Changing a nanobody against a siderophore-interacting protein domain

The starting design was a nanobody of 122 residues, modelled with its CDR2 and CDR3 loops against a helix and a neighbouring loop of the target, a siderophore-interacting protein C-terminal domain-containing protein from Pseudonocardiaceae. All structures and effects on binding described here were computed, and none was measured.

Target sequence: MGRSVGFRAGNSGYRAPSTGTVLLVADETALPALAAILESGVPADTRIFAEVPGEDHRVDLDGPVTWLYRGTDAPGTHVLRAITDLPPPAPDYAWVCGESGLATAVRRHLVKDRGVDRRSVTFSGYWKLGAART

Starting nanobody: QVQLQESGGGLVQAGGSLRLSCAASGSLSDFKTVGWYRQAPGKEREFVATIIGRRSTFYADSVKGRFTISRDNAKNTVYLQMNSLKPEDTAVYYCAVASIFTWRDSDLYDYWGQGTQVTVSS

Here is the predicted structure of the unmutated complex.
């Protein structure tokens, strides 16, 4: 009955503070949650990345999404590169949801390499490459 | 409190089109999510399509590219345009609404319509 990962039931876990910069990262499995976050309102300078298999996975979202196309590469490959290339300063809050390795890798970069407080990163693996259905 | 009534179902040849309507008795703008589900005989109810918020639409893989969900809050109506219909689309179609943001978890939808039958003949 229970599912193995993530916030599939519409509870995104998004809890950005009222001030500061926000980073949102999703893959195709987290696009519904991302849509809900954007519809609820985010700061105007929020950076939004979505890594999906290809252009046909794009969805109309209420915000300036940077779309990244994974193709056959491992989940997280393109979005981690894009986030690693972002100039300082680091975001004050980040929400990172999708494939387990993607979410973990982005969180690790933000915390270890950018100095983001681990309590300021909401992250969850909604699925895992190679895992059975949940 | 809210009542939903589907219409527009019927019998159609494979390859044909139908447009389902779902009229709400209350203000549709009070709901953050609207969706369509279907249930074929002997099967579980399955997700078809949803609108999250004003514009973000999501579809089951089996209908993507063929079905389009839309809403008209001024008319308190949700629509499902069904093109290129196949016999496996035969089902009772239900519209549903939720006061929270959700996607395909039917347990999180608050109100459901009575359903309209769609039958696609080969």
């Amino acid at each position: 009955m229970g599912r193995s990962v993530g916030f599939r039931a519409g509870n995104s876990g998004y809890r950005a503070p009222s001030t500061g910069t926000v980073l949102l990262v999703a893959d195709e499995t987290a696009l519904p949650a991302l849509a809900a976050i954007l519809e609820s309102g985010v700061p105007a300078d929020t950076r939004i990345f979505a890594e999906v298999p290809g252009e046909d996975h794009r969805v109309d979202l209420d915000g300036p999404v940077t779309w990244l196309y994974r193709g056959t590469d491992a989940p997280g490959t393109h979005v981690l590169r894009a986030i690693t290339d972002l100039p300082p300063p680091a975001p004050d809050y980040a929400w990172v949801c999708g494939e387990s390795g993607l979410a973990t890798a982005v969180r690790r970069h933000l915390v270890k390499d950018r100095g983001v407080d681990r309590r300021s990163v909401t992250f969850s693996g909604y699925w895992k490459l190679g895992a059975a259905r949940t | 409190q809210v009542q939903l009534q589907e219409s527009g179902g019927g019998l159609v040849q494979a390859g044909g089109s139908l447009r389902l309507s779902c009229a709400a008795s209350g203000s549709l703008s009070d709901f953050k999510t609207v969706g369509w589900y279907r249930q074929a005989p002997g099967k579980e109810r399955e997700f078809v399509a949803t609108i999250i918020g004003r514009r973000s639409t999501f579809y089951a893989d089996s209908v993507k590219g063929r079905f389009t969900i839309s809403r008209d809050n001024a008319k308190n109506t949700v629509y499902l345009q069904m093109n290129s219909l196949k016999p496996e689309d035969t089902a009772v179609y239900y519209c549903a609404v939720a006061s929270i943001f959700t996607w395909r978890d039917s347990d999180l939808y608050d109100y459901w319509g009575q359903g309209t039958q769609v039958t696609v003949s080969s």

Residues are numbered sequentially along each chain, without an antibody numbering scheme. The binder's I52, F58, F101 and W103 covered a largely nonpolar patch formed by the target's L31, P32, A35, A36 and V59. Beside it, the binder's R54, R55 and S56 made polar contacts with the acidic target residues E39, D60 and D62. Each trial changed the running best, initially this design, and was compared with it.

Trial 1 made the changes R55N/L108F. In CDR2, R55 had formed a salt bridge with the target's D60, while L108 in CDR3 had no steady partner. The pair was predicted to weaken binding greatly, and no reliable pose emerged. Losing a positive charge beside an acidic loop may have mattered, but neither change was tested alone.

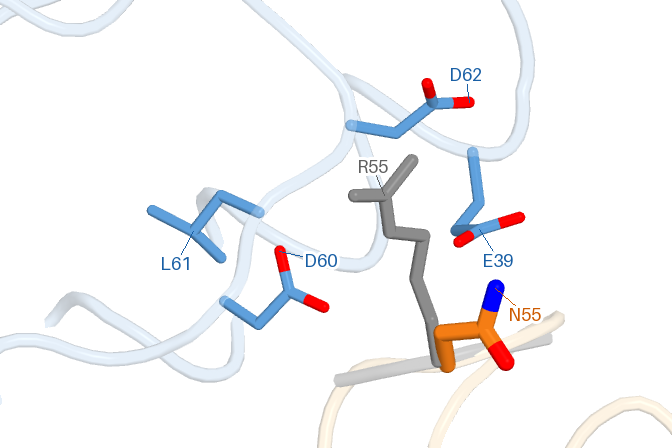
R55N near target E39, D60, L61 and D62, with the old side chain gray, the new one orange and target residues blue. Each close-up shows one of several predicted models, with close polar atoms joined by dashes; the discussion ignores those that don't recur across predictions.

Trial 2 tried F58L, at a CDR2 residue that lay against the target's L31, P32, A35 and V59. Predicted binding weakened sharply, and the nanobody could not be placed with confidence. Leucine is also hydrophobic, but it probably could not cover this patch as the flat phenyl ring did.

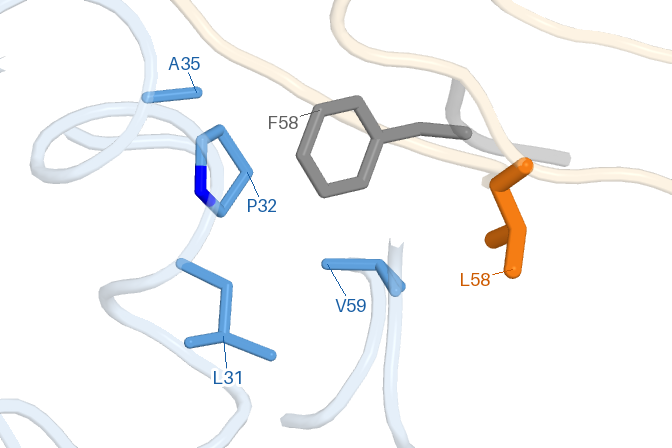
F58L with target L31, P32, A35 and V59.

Trial 3 combined S56K/F58L. S56 had hydrogen-bonded to the backbone of the target's D60, next to the patch under the binder's F58. The result was a large predicted loss of binding, with no trustworthy pose. F58L had done as much alone, so this showed only that the lysine did not rescue it.

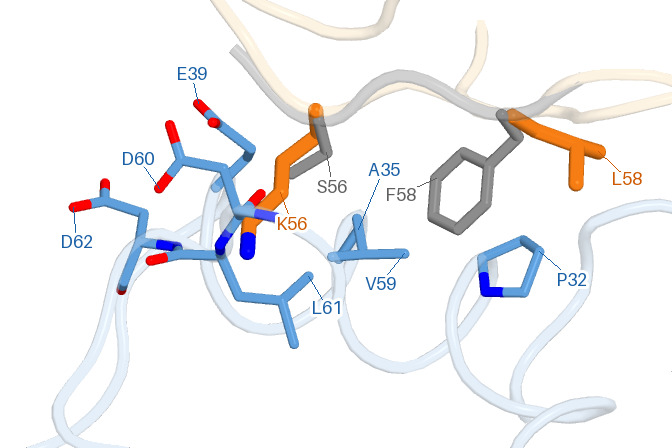
S56K/F58L with target residues including P32, A35, V59 and D60.

In trial 4, I52V/S56G shortened two CDR2 side chains. I52 had rested on the target's P32, A35 and A36, and S56 had bonded to target D60. Binding was predicted to be much weaker, and the pose was uncertain. Valine offers less nonpolar surface, while glycine lacks a hydroxyl and loosens the backbone; either could have been responsible.

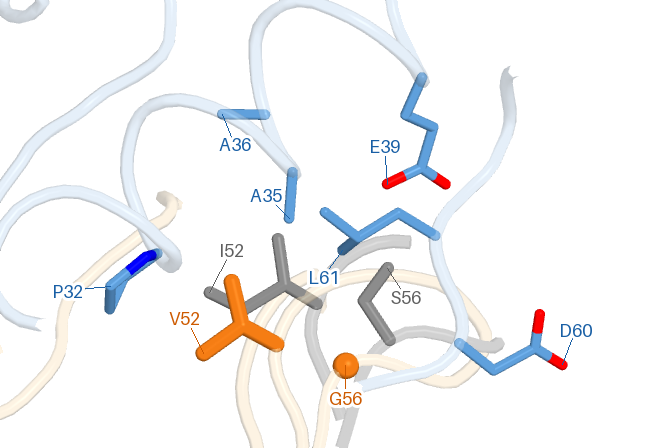
I52V/S56G with target residues including P32, A35, A36 and D60.

Trial 5 introduced R54E/R55Y. R54 had formed salt bridges with the target's E39 and D62 and a backbone hydrogen bond to E39, while R55 had paired with target D60. Together the changes were predicted to weaken binding severely, leaving no dependable pose. Replacing two positive charges with a negative and a neutral side chain plausibly made the loop a poor match for this acidic surface.

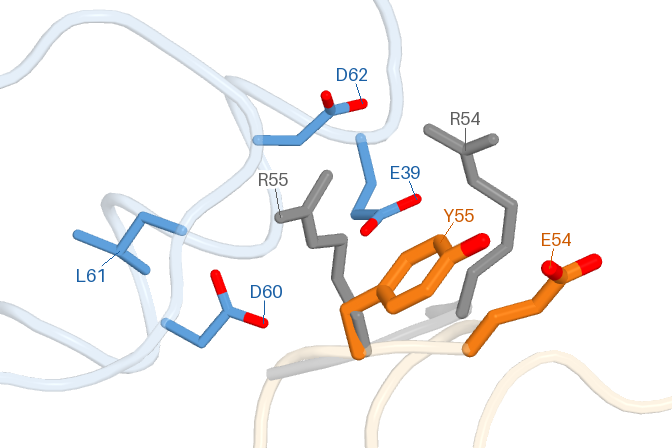
R54E/R55Y with target E39, D60, L61 and D62.

Trial 6 tested K32N in CDR1, where the lysine had no consistent contact with the target. Predicted binding fell steeply, and no convincing placement was found. The starting contacts did not explain this.

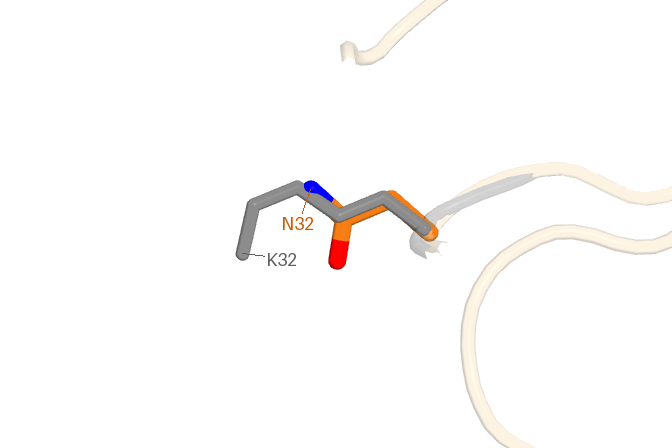
K32N, with no target residue close enough to be drawn.

Trial 7 made L108W, at a CDR3 position that also lacked a steady partner. It was predicted to weaken binding greatly, without a reliable pose. The contacts gave no reason, although a bulky ring might have disturbed the shape of CDR3, which would also fit the trial containing L108F.

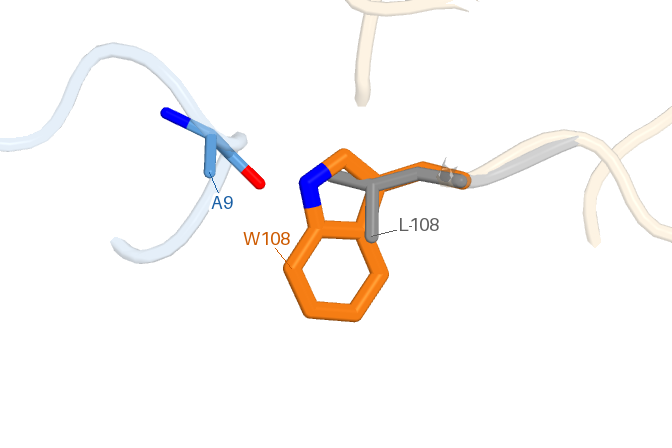
L108W near target A9.

Trial 8, F58W, enlarged the ring that lay on the target's L31, P32, A35 and V59. Much weaker binding was predicted, and the nanobody had no well-defined position. Since leucine had also fared badly here, the patch seemed to need the particular size and shape of phenylalanine.

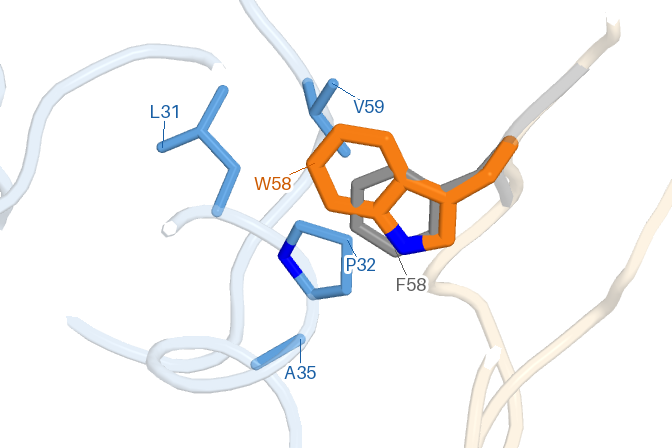
F58W with target L31, P32, A35 and V59.

Trial 9 made F101Y, adding a hydroxyl to a CDR3 ring that touched the target's A36 and E39. This was predicted to strengthen binding, and the variant became the running best. The pose shifted, and the tyrosine kept both contacts while also reaching target S40. A ring with a polar tip probably suited this partly polar stretch of helix, although no new hydrogen bond was identified for it.

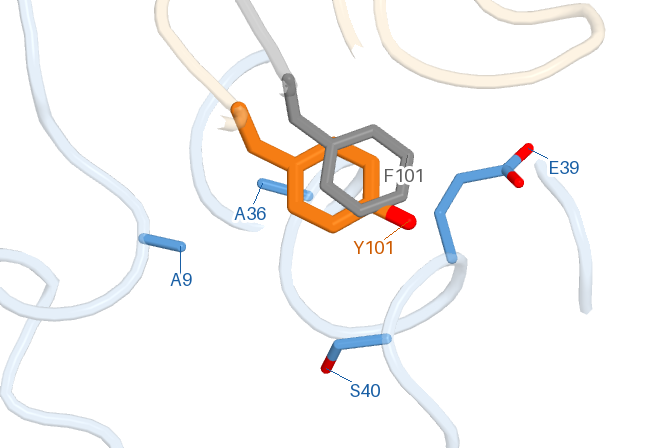
F101Y with target A9, A36, E39 and S40.

Trial 10 applied R54T/Y101V to the new running best. There, R54 made a backbone hydrogen bond to the target's E39, and Y101 lay against target A36, E39 and S40. The pair was predicted to weaken binding drastically, and no credible pose remained. Valine probably could not span the surface the ring had covered, but the loss of the arginine may also have counted.

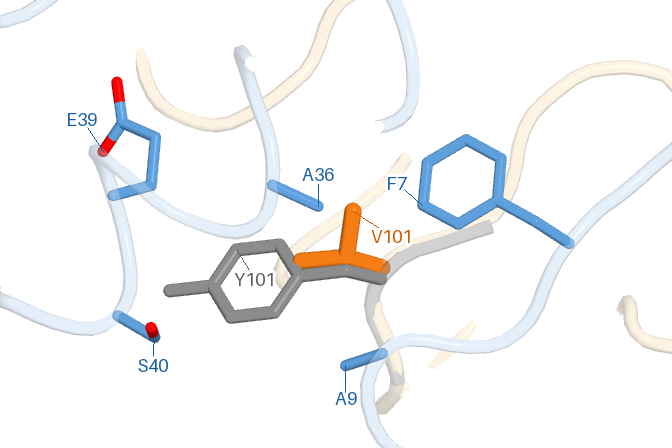
Y101V with target residues including A36, E39 and S40.

Trial 11 paired F58I/W103Q. F58 sat on the target's nonpolar patch, and W103 in CDR3 leaned on target P32. Predicted binding was far weaker, and the placement was unreliable. Aromatic rings pack well against proline, and this variant removed two from the same one, though their separate effects could not be told apart.

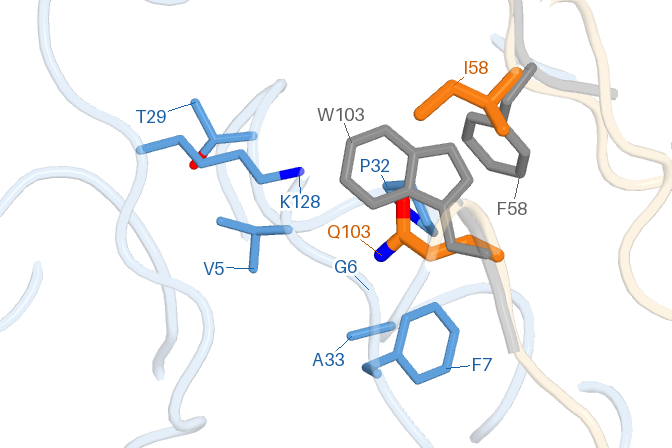
F58I/W103Q with target residues including F7, T29, P32 and A33.

Trial 12 tried R104S, at a CDR3 arginine without a steady target contact. Predicted binding was essentially unchanged, and the change was not kept. The pose moved, and the serine only grazed the target's F7, R8 and A9, suggesting that the arginine was dispensable at this stage.

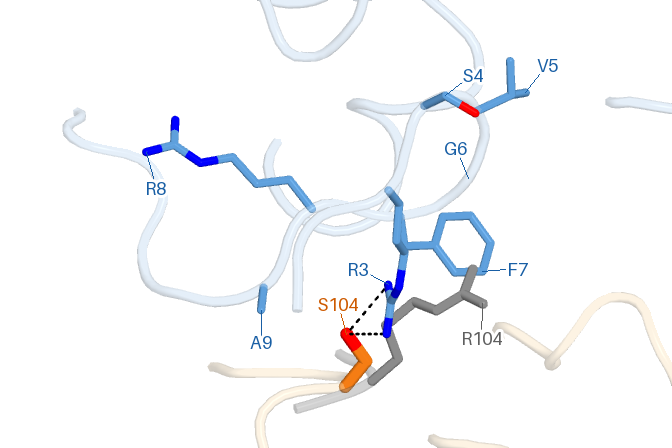
R104S with target residues including F7, R8 and A9.

Trial 13 replaced the same unpartnered arginine through R104L. This was predicted to weaken binding, so the F101Y design remained the running best. The leucine found no steady partner either, and the contacts did not show why it did worse than serine.

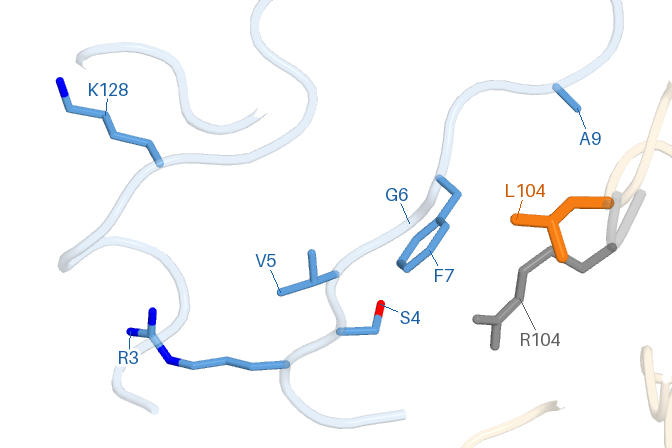
R104L with target residues including R3, F7, A9 and K128.

Trial 14 made T102F/W103L in CDR3. T102 had no regular contact, whereas W103 rested on the target's P32. Weaker binding was predicted, and the pair was dropped. In a shifted pose, F102 brushed the target's S4, V5, G6 and P32, and L103 met target V59. The binder's R54 gained contacts with target E39, and its S56 with target L61, but its I52 left target P32 and A36, and its R55 no longer packed against target D60. The new contacts apparently did not make up for the lost packing.

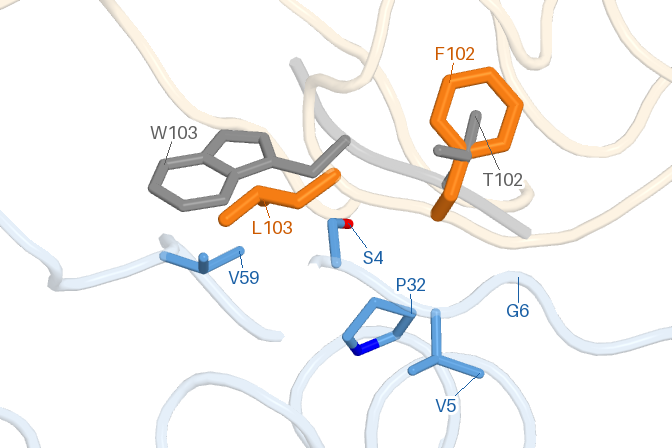
T102F/W103L with target S4, V5, G6, P32 and V59.

Trial 15 introduced T33S/G53R. T33 in CDR1 had no steady contact, and G53 in CDR2 only skimmed the target's E39. The pair was predicted to strengthen binding greatly and became the running best. The pose shifted, with R53 lying against target A36 and hydrogen-bonding to its backbone and to target S40, while S33 remained without a partner. The binder's K32 now bonded to the backbone of target G10, and the backbone of its R55 to target E39. In exchange, the binder's I52 left target A35 and A36, and its R55 stopped packing on target D60. The arginine's long reach and hydrogen-bond donors offer a likely explanation, but a contribution from T33S could not be excluded.

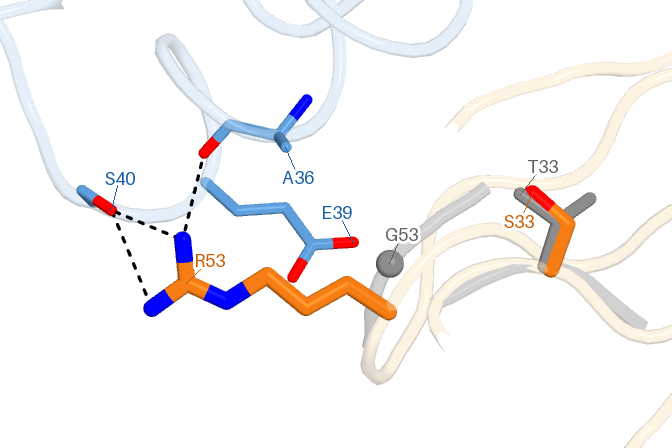
T33S/G53R with target A36, E39 and S40.

Trial 16 tested R104F on this running best, in which R104 lay against the target's H57. Predicted binding stayed about the same, and the arginine was retained. The phenylalanine met target E28, while the binder lost the K32 hydrogen bond to target G10, the F58 contact with target L61 and the W103 contact with target H57. The new packing may have roughly offset these losses.

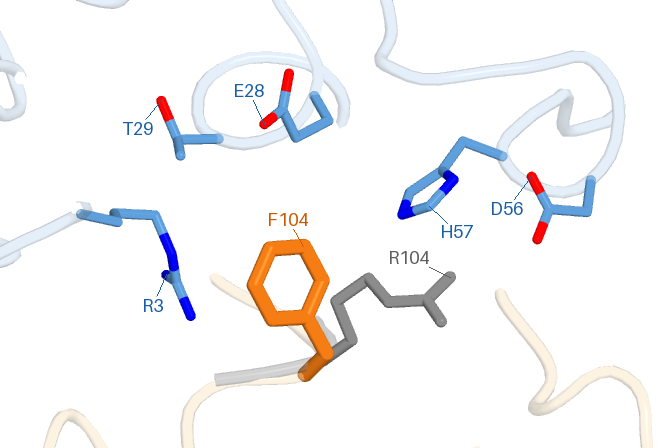
R104F with target residues including E28, D56 and H57.

Trial 17 made R104H, again replacing the arginine that touched target H57. It was predicted to weaken binding greatly and was not kept. The histidine had no lasting contact. The binder's F58 lost target L61, and its W103 lost both target H57 and a hydrogen bond to the backbone of target E28. That bond had survived with phenylalanine, so its loss may help explain the difference.

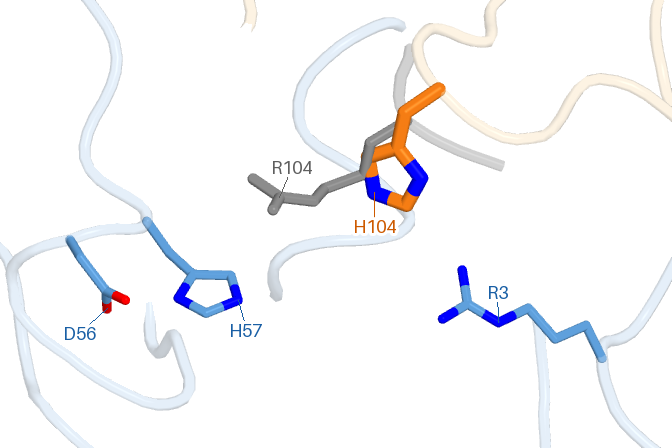
R104H with target R3, D56 and H57.

The best design overall came from trial 15 and carried T33S/G53R/F101Y. Its interface was modelled with confidence, and it was predicted to bind much more strongly than the starting design.

Final nanobody: QVQLQESGGGLVQAGGSLRLSCAASGSLSDFKSVGWYRQAPGKEREFVATIIRRRSTFYADSVKGRFTISRDNAKNTVYLQMNSLKPEDTAVYYCAVASIYTWRDSDLYDYWGQGTQVTVSS

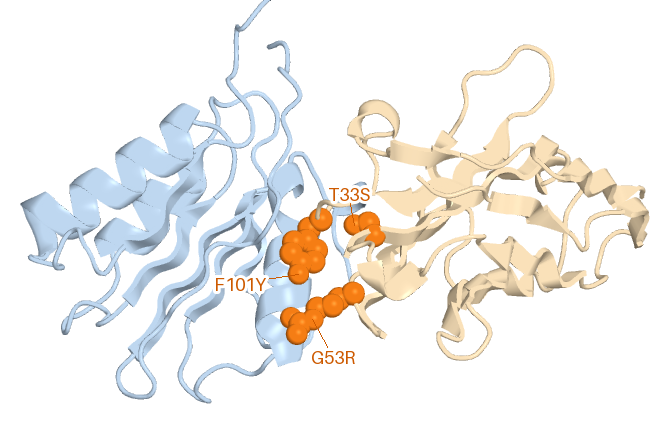
The whole final complex, with the target pale blue, the binder pale orange and the side chains changed from the start as orange spheres.

The predictions favored aromatic cover for the nonpolar surface around the target's P32. They preferred phenylalanine at binder position 58, on target L31, P32, A35, V59 and L61, and tyrosine at 101, which ended up on target N11, P32, A33 and A36. The binder's I52 and W103 also met target P32, with the tryptophan bonding to the backbone of target E28, though neither was changed alone.

Along the acidic edge, the predictions favored a positively charged CDR2 rich in hydrogen-bond donors. In the final model, the binder's R53 reached target A36 and S40, its R54, R55 and S56 all bonded to target E39 through their backbones, and its R55 formed a salt bridge with target D62. The binder's K32 and L108 were also worth keeping: they began without partners but finished on target G10 and N11, and on target F7, respectively.

The predictions argued against resizing the ring at binder position 58, enlarging 108, or removing positive charge from K32 or CDR2, although the CDR2 evidence came only from paired changes. Binder position 104 tolerated serine or phenylalanine in the designs tested, but not leucine or histidine, and no replacement there improved predicted binding over arginine.